Variants of a nanobody against thioredoxin

The target is thioredoxin: MALIHATQEDFEKIASTNEVVVVDFWATWCGPCRAFGPIFEQVSAKFEDVPFVKVDIDQSPDLASAAAIKAVPTVMVIKRGDVIYRQAGALLPADLEDLVNQAKAYDPSKDDENNKDDEGDSVSE

The starting nanobody, numbered sequentially along its chain, is: QLQLVESGGGLVQAGGSMRLSCAASRNIFFNAVGWHRQAPGKQRELVAKIFISGTDYADSVKGRFTISRDNTKNTVYLQMNSLKVEDTAVYYCAASDSIGGGTYWGQGTQVTVSS

Predicted complex (target, then binder):
């Protein structure tokens, strides 16, 4: 299933049954979203094991608020229930494909031993 | 930016029940939200955690404590049953933003379990 329009309840089920989820937050009034939609769909066809989920921020303002969406389109990636990527802006097809491949390869257990820095979850610079 | 306020603590007899609430200033559905506790003279420890795909519990509370959420109220709960004197601690709510790398903490709520 390449594209899913999701509610908050749908997200809980999707995240619990899929290791990686890719999300496009979009709006009908957003010109760049119209250009990105076909790219999102095109790339989704290459990843049968990864749900690509579209969220209309006007129809699901609760999800948009929860994701701290401040601009559209915004791409978000979830792995094992954890948000590992969230950035505004459309991606080129190769960049979205690369993002998905990196998300699939990401191993958070390797990061546990090194942690991102000495003081928490972030790079302290 | 994200504020967390704990409530529901107080005095309770051993064997009793209590429910803690963590009210967030915005929707925290995509955040990992945890309850931590710190007893006097001890290190703060994770008690329970809720995230999109599930929950996790410390061994010392499994079967007695249940974490849950109400997304319409931006609130995470800790239901504590079969309370023991060793559950006495300040309980803190924490929400992590793995992208931003930060953890947001509440001010804490005291739970005191009397024998």
């Amino acid at each position: 299933m390449a594209l899913i329009h999701a509610t908050q309840e749908d997200f809980e089920k999707i995240a619990s049954t899929n290791e990686v989820v890719v999300v496009d937050f979009w709006a009908t009034w957003c010109g760049p979203c119209r250009a990105f939609g076909p790219i999102f769909e095109q790339v989704s066809a290459k990843f049968e094991d990864v749900p690509f989920v579209k969220v209309d921020i006007d129809q699901s303002p609760d999800l948009a608020s929860a994701a701290a969406i401040k601009a559209v389109p915004t791409v978000m990636v979830i792995k094992r229930g954890d948000v590992i990527y969230r950035q505004a802006g459309a991606l080129l097809p190769a960049d979205l494909e690369d993002l998905v491949n990196q998300a699939k390869a990401y191993d958070p257990s390797k990061d546990d031993e090194n942690n991102k820095d000495d003081e928490g979850d972030s790079v302290s610079e | 930016q994200l504020q967390l306020v704990e409530s529901g603590g107080g005095l309770v007899q051993a064997g009793g029940s209590m429910r803690l609430s963590c009210a967030a200033s915005r929707n925290i559905f995509f955040n990992a939200v945890g309850w931590h506790r710190q007893a006097p003279g001890k290190q703060r420890e994770l008690v329970a955690k809720i995230f999109i795909s599930g929950t996790d519990y410390a061994d010392s509370v499994k079967g007695r404590f249940t974490i849950s959420r109400d997304n319409t109220k931006n609130t995470v709960y800790l239901q504590m049953n079969s309370l023991k004197v060793e559950d006495t601690a300040v309980y803190y709510c924490a929400a992590s933003d793995s992208i931003g790398g930060g953890t947001y903490w509440g001010q804490g709520t005291q739970v005191t379990v009397s024998s």

Nothing here is measured, as structures and binding effects alike are computational predictions.

For S98L, in the nanobody's CDR3, the model expects binding to rise sharply. Ser98 hydrogen-bonds to the backbone of target Val83, whereas leucine lies against both Val83 and Ala67, bridging a target strand and helix. The nanobody shifts, and its Ile99 leaves target Val83 and Tyr85, but covering this nonpolar patch apparently outweighs those losses. The mutant becomes the baseline, the design that further changes are made on and compared with.

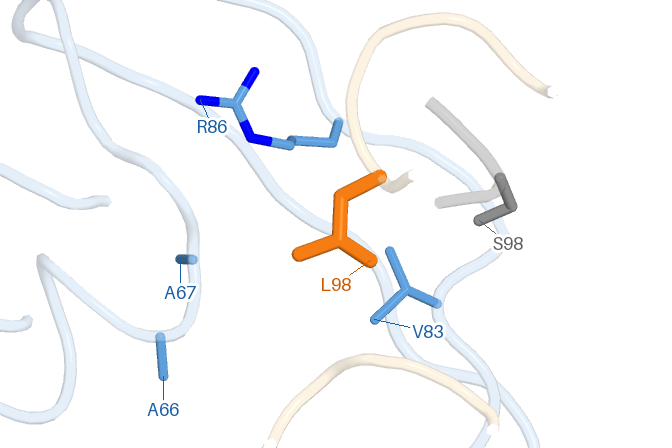
S98L with target Ala66, Ala67, Val83 and Arg86, the old binder laid onto the new pose (old side chain gray, new one orange, target residues blue). Throughout, dashed lines are the polar contacts of just the one model drawn; the text counts only contacts that most of the models share.

By the model's reckoning, the CDR1 mutant combining F29I and N31L is a much weaker binder than the baseline. Phe29 rests on the target's helical residues Gln8, Phe11, Glu12 and Leu63, while Asn31 only grazes target Ala66. The mutant cannot be placed reliably, so its contacts are unknown. Loss of the ring is the likelier cause, but the two changes are not separated.

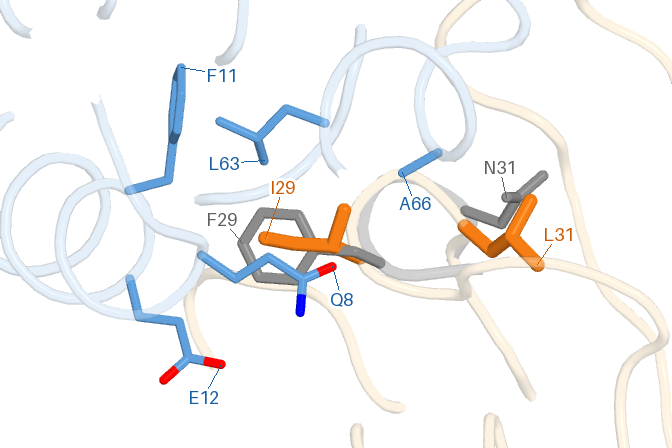
F29I and N31L laid onto the earlier design's pose, with target Gln8, Phe11, Glu12, Leu63 and Ala66.

The G102R mutant shows greatly reduced predicted binding. Gly102, in CDR3, has no consistent contact with the target, and with arginine the model finds no convincing arrangement of the complex. The contacts offer no explanation, though the loop may need glycine's small size or backbone freedom.

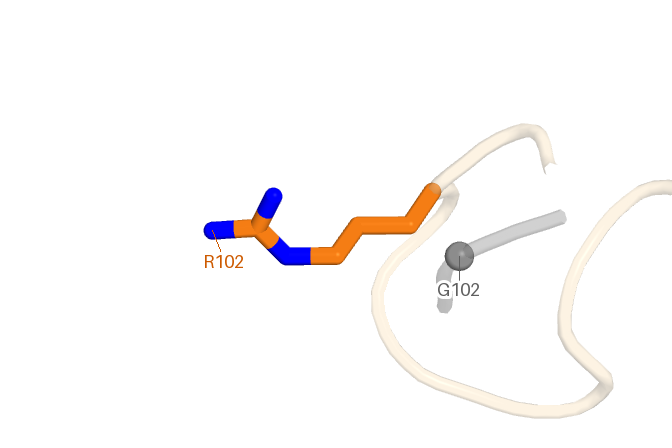
G102R, with no target residue near enough to be drawn.

With I52L, in CDR2, the modelled interface is likely worse than the baseline's. Ile52 touches target Glu12, Ala15, Ile78 and Gly81 and shares a backbone hydrogen bond with Gly81. Leucine, in a shifted pose, loses that bond and the Glu12 contact. The two side chains are the same size, so where they branch probably matters.

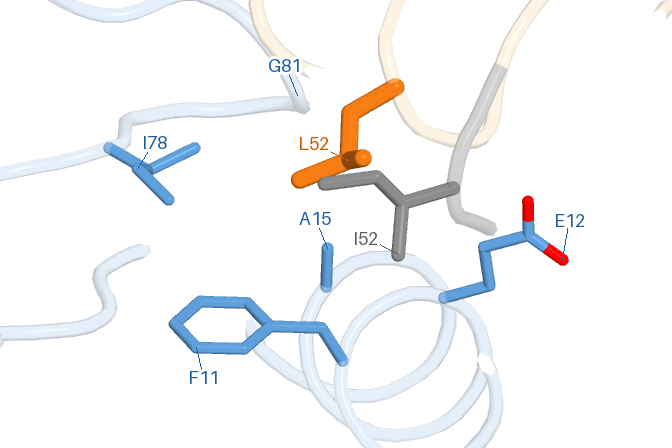
I52L among target Phe11, Glu12, Ala15, Ile78 and Gly81.

Next is F51L, also in CDR2, and the result is predicted to be a tighter binder than the baseline. Phe51 lies on the target loop at Arg80 and Gly81, whereas leucine meets Gly81 and Asp82. Elsewhere, nanobody Phe30 loses target Val83 and nanobody Ile52 loses target Glu12. The contacts do not readily explain the gain, although a smaller side chain may sit more comfortably against this loop. F51L joins S98L in the baseline.

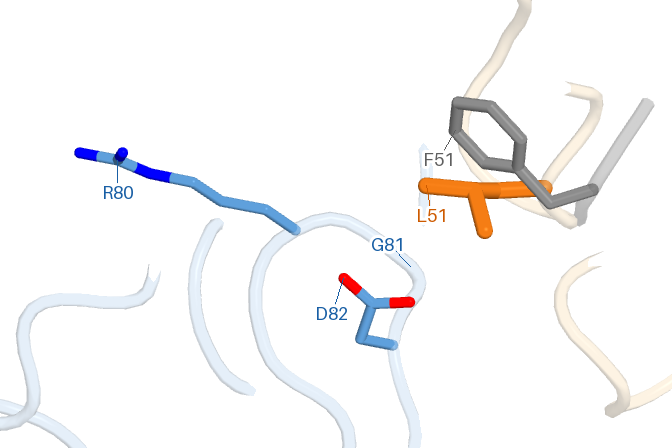
F51L beside target Arg80, Gly81 and Asp82.

Applied to this updated baseline, G102R is predicted to be strongly detrimental. The complex can be placed this time, yet arginine, like glycine, finds no lasting partner. The losses appear in CDR2, where Leu51 leaves target Asp82 and Ser53 leaves target Ala15, suggesting an indirect effect.

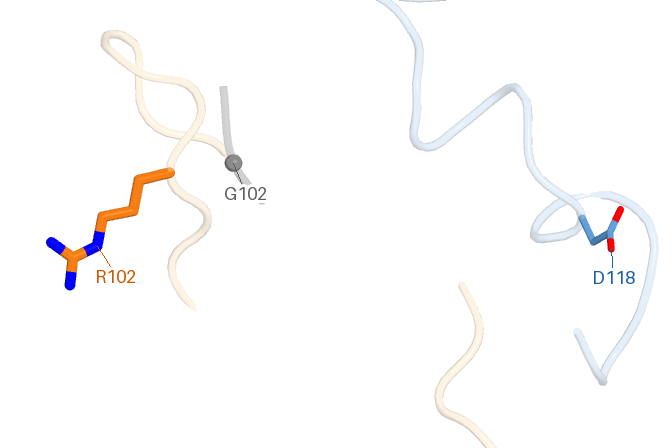
G102R with target Asp118.

For I52F, the model expects binding to fall steeply. Nanobody Ile52 now sits against target Ala15 and Ile78, and phenylalanine yields no dependable pose. The ring is plausibly too bulky for this spot between helix and strand. Together with I52L, this suggests that the site selects for shape as well as hydrophobicity.

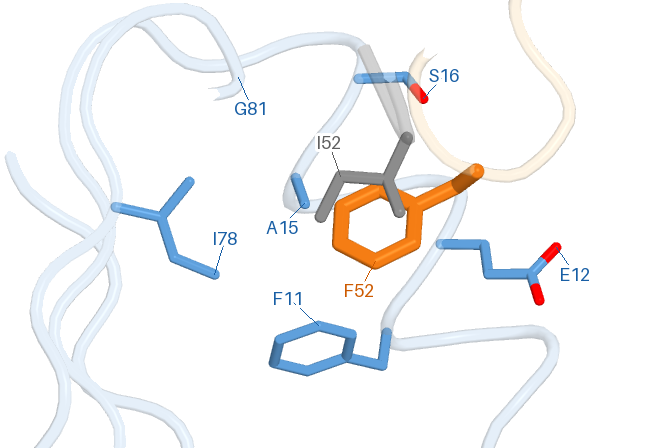
I52F among target Phe11, Glu12, Ala15, Ser16, Ile78 and Gly81.

The model rates the N27Y mutant a far weaker binder than the baseline. Asn27, in CDR1, hydrogen-bonds to the backbone of target Asp62 and touches Ala66. Tyrosine keeps Ala66 but reaches across to target Gln8, Glu12 and Leu63, bonding to Glu12 instead. As the nanobody moves, its Phe29 loses target Gln8 and Leu63, and its Phe30 loses target Phe25. New contacts with target Ala15, Ser16 and Val83 apparently cannot make up for the lost backbone bond and the displaced rings.

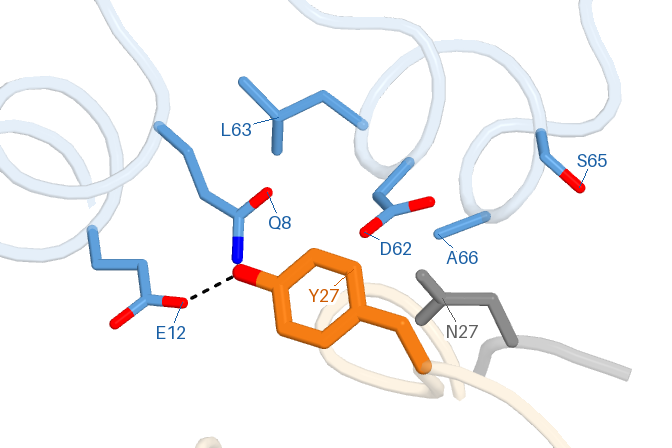
N27Y with target Gln8, Glu12, Asp62, Leu63, Ser65 and Ala66.

The F29S mutant shows much poorer computed binding. Where phenylalanine covers target Gln8, Phe11, Glu12 and Leu63, serine merely brushes Gln8 and Ala66. The pose changes too: nanobody Leu51 loses target Asp82, and nanobody Ile52 exchanges target Ile78 for Glu12. A small polar side chain presumably leaves the surface between these helices uncovered.

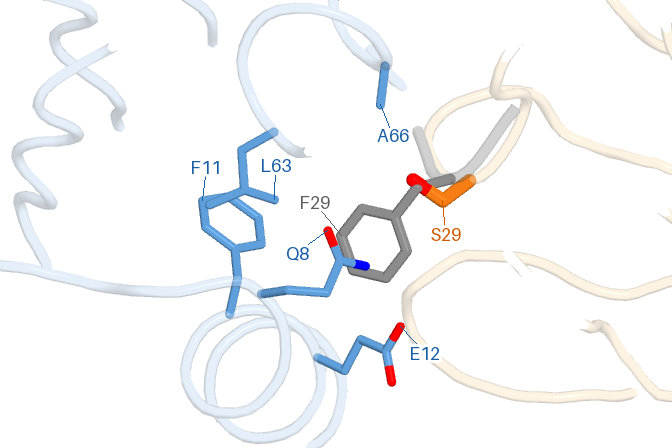
F29S with target Gln8, Phe11, Glu12, Leu63 and Ala66.

With I99P and G100A together in CDR3, the modelled interface is likely better than the baseline's. Ile99 touches only target Arg86, whereas proline lies along the target strand at Val83, Ile84 and Tyr85. Gly100 has no regular partner, but Ala100 forms a backbone-to-backbone hydrogen bond with target Val83, and the backbone of nanobody Leu98 gains a bond to target Arg86. The less flexible pair may hold the loop in a shape that matches the strand, though this mutant alone cannot divide the credit. Both changes enter the baseline.

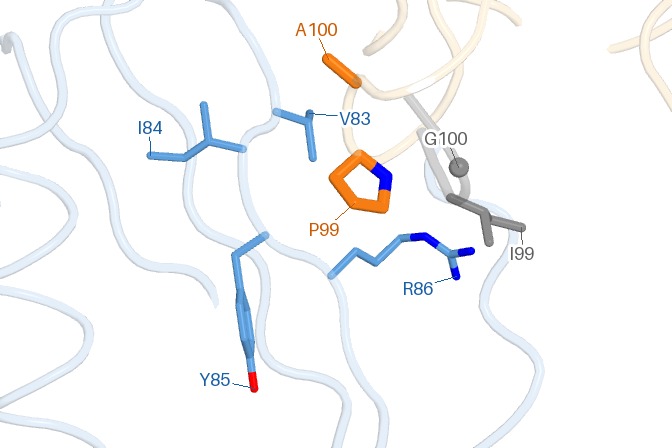
I99P and G100A with target Val83, Ile84, Tyr85 and Arg86, the old binder laid onto the new pose.

The next mutant pairs F30Y in CDR1 with T103V in CDR3, and it is predicted to be a much looser binder. Phe30 occupies a hydrophobic pocket formed by target Phe11, Phe25, Leu63, Ala66, Ala67, Met76 and Ile78, while Thr103 just skims target Ser124 and Glu125. No trustworthy pose emerges for the mutant. Burying a hydroxyl in that pocket would probably be costly, but a contribution from T103V cannot be excluded.

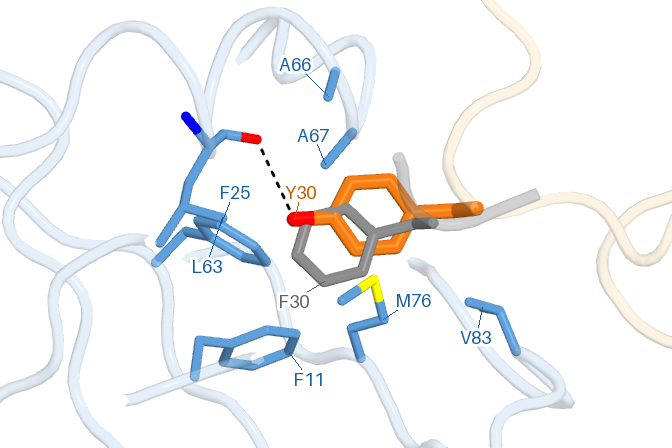
F30Y among target Phe11, Phe25, Leu63, Ala66, Ala67, Met76 and Val83.

Applied to the baseline, Y104V is predicted to harm binding. Tyr104, in CDR3, leans on the target's terminal Glu125, a contact that the shorter valine does not maintain. The nanobody shifts and loses the backbone hydrogen bonds from its Leu98 and Ala100 to target Arg86 and Val83, respectively. The tyrosine may therefore help brace CDR3 against the strand.

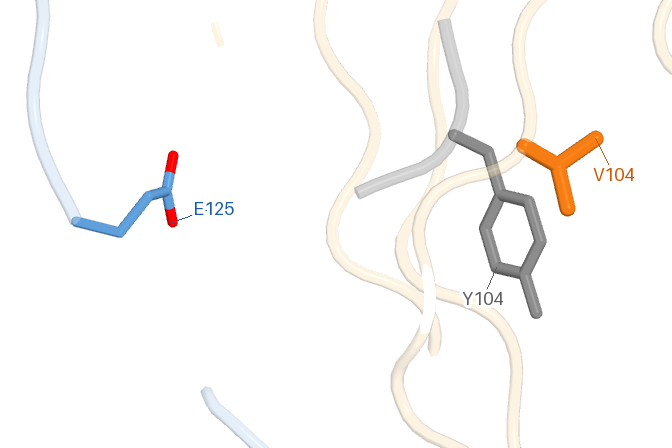
Y104V with target Glu125.

For F30R, the model expects a large drop in binding. The change removes the ring from the pocket around target Phe11, Phe25 and Met76, and the nanobody can no longer be positioned with any certainty. A charged group is presumably hard to bury among these nonpolar residues, a reading that also fits the mutant containing F30Y.

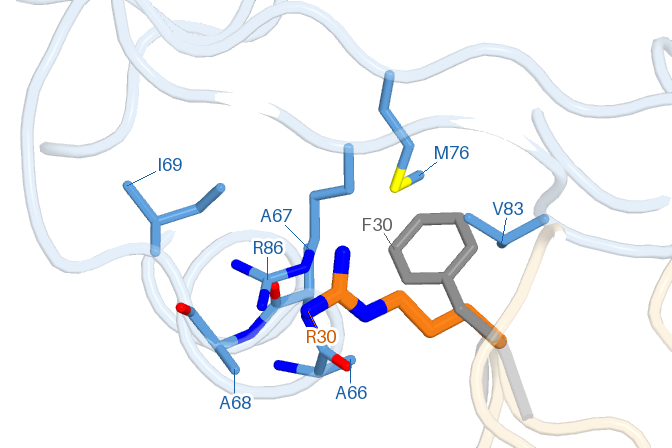
F30R laid onto the earlier design's pose, with target Ala66, Ala67, Ala68, Ile69, Met76, Val83 and Arg86.

By the model's estimate, P99I, which restores isoleucine while keeping nanobody Ala100, gives a weaker binder than the baseline. Position 99 withdraws from target Val83, Ile84 and Tyr85 to touch only Arg86, and the backbone bonds made by nanobody Leu98 and Ala100 disappear. This isolates a contribution from proline, which probably sets the loop's shape in a way that Ala100 alone cannot.

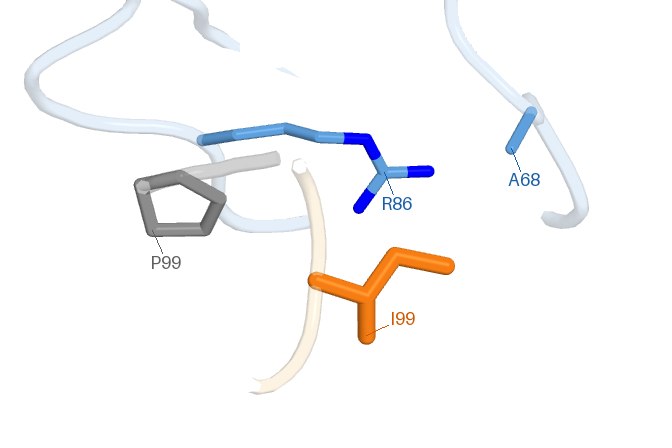
P99I with target Ala68 and Arg86, the old binder laid onto the new pose.

The F29Y mutant shows essentially unchanged predicted binding. Tyrosine preserves the ring's contacts with target Gln8, Phe11, Glu12 and Leu63, adds Ala66, and hydrogen-bonds to the Gln8 backbone. That bond may only repay the cost of taking the hydroxyl out of water. Set beside the serine and isoleucine mutants, this points to the aromatic ring as the useful feature. The baseline keeps Phe29.

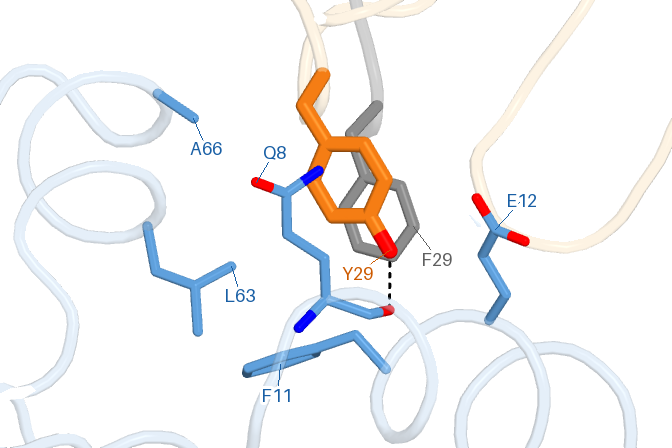
F29Y with target Gln8, Phe11, Glu12, Leu63 and Ala66.

With N27T, the modelled interface is likely far worse than the baseline's. Threonine touches target Ser65 and Ala66 but lacks asparagine's bond to the Asp62 backbone, and the pose shifts, bringing nanobody Phe30 onto target Val83. Both the large and the small replacement lose that bond, so asparagine's reach and hydrogen-bonding geometry seem to matter.

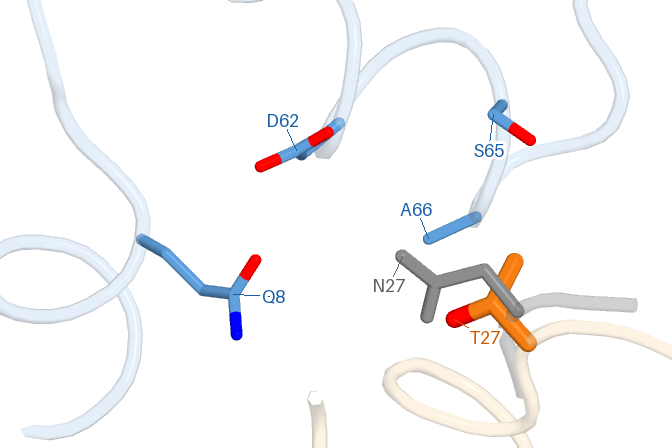
N27T with target Gln8, Asp62, Ser65 and Ala66.

The best design overall carries F51L, S98L, I99P and G100A. It is predicted to bind far better than the starting nanobody, with a confidently modelled interface, and its sequence is: QLQLVESGGGLVQAGGSMRLSCAASRNIFFNAVGWHRQAPGKQRELVAKILISGTDYADSVKGRFTISRDNTKNTVYLQMNSLKVEDTAVYYCAASDLPAGGTYWGQGTQVTVSS

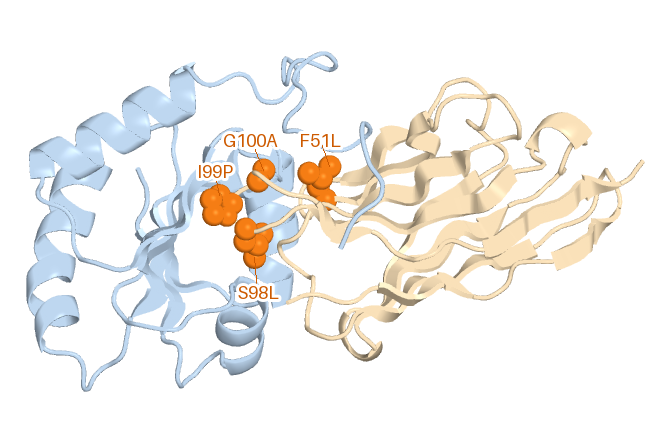
The whole final complex, with the target pale blue, the nanobody pale orange and the side chains that differ from the start as orange spheres.

The predictions favor a binder that fills the hydrophobic surface between thioredoxin's helices and strands. In CDR1, that means phenylalanine at 30 for the pocket, phenylalanine or tyrosine at 29 against target Phe11 and Leu63, and asparagine at 27 bonded to the target's Asp62 backbone. In CDR2, they favor leucine at 51 by target Gly81 and isoleucine at 52 against target Ala15 and Ile78. Nanobody Ser53 bonds to the target's Arg80 backbone and framework Arg69 forms a salt bridge with target Glu12, though neither position is varied here.

In CDR3, the predictions favor leucine at 98 across target Ala67 and Val83, then proline at 99, accompanied by alanine at 100, to lay the loop along the target strand. Tyrosine at 104 appears to support that arrangement. They argue against polar or charged groups at 30, losing the ring at 29 or 104, differently shaped side chains at 27 or 52, and arginine in place of glycine at 102.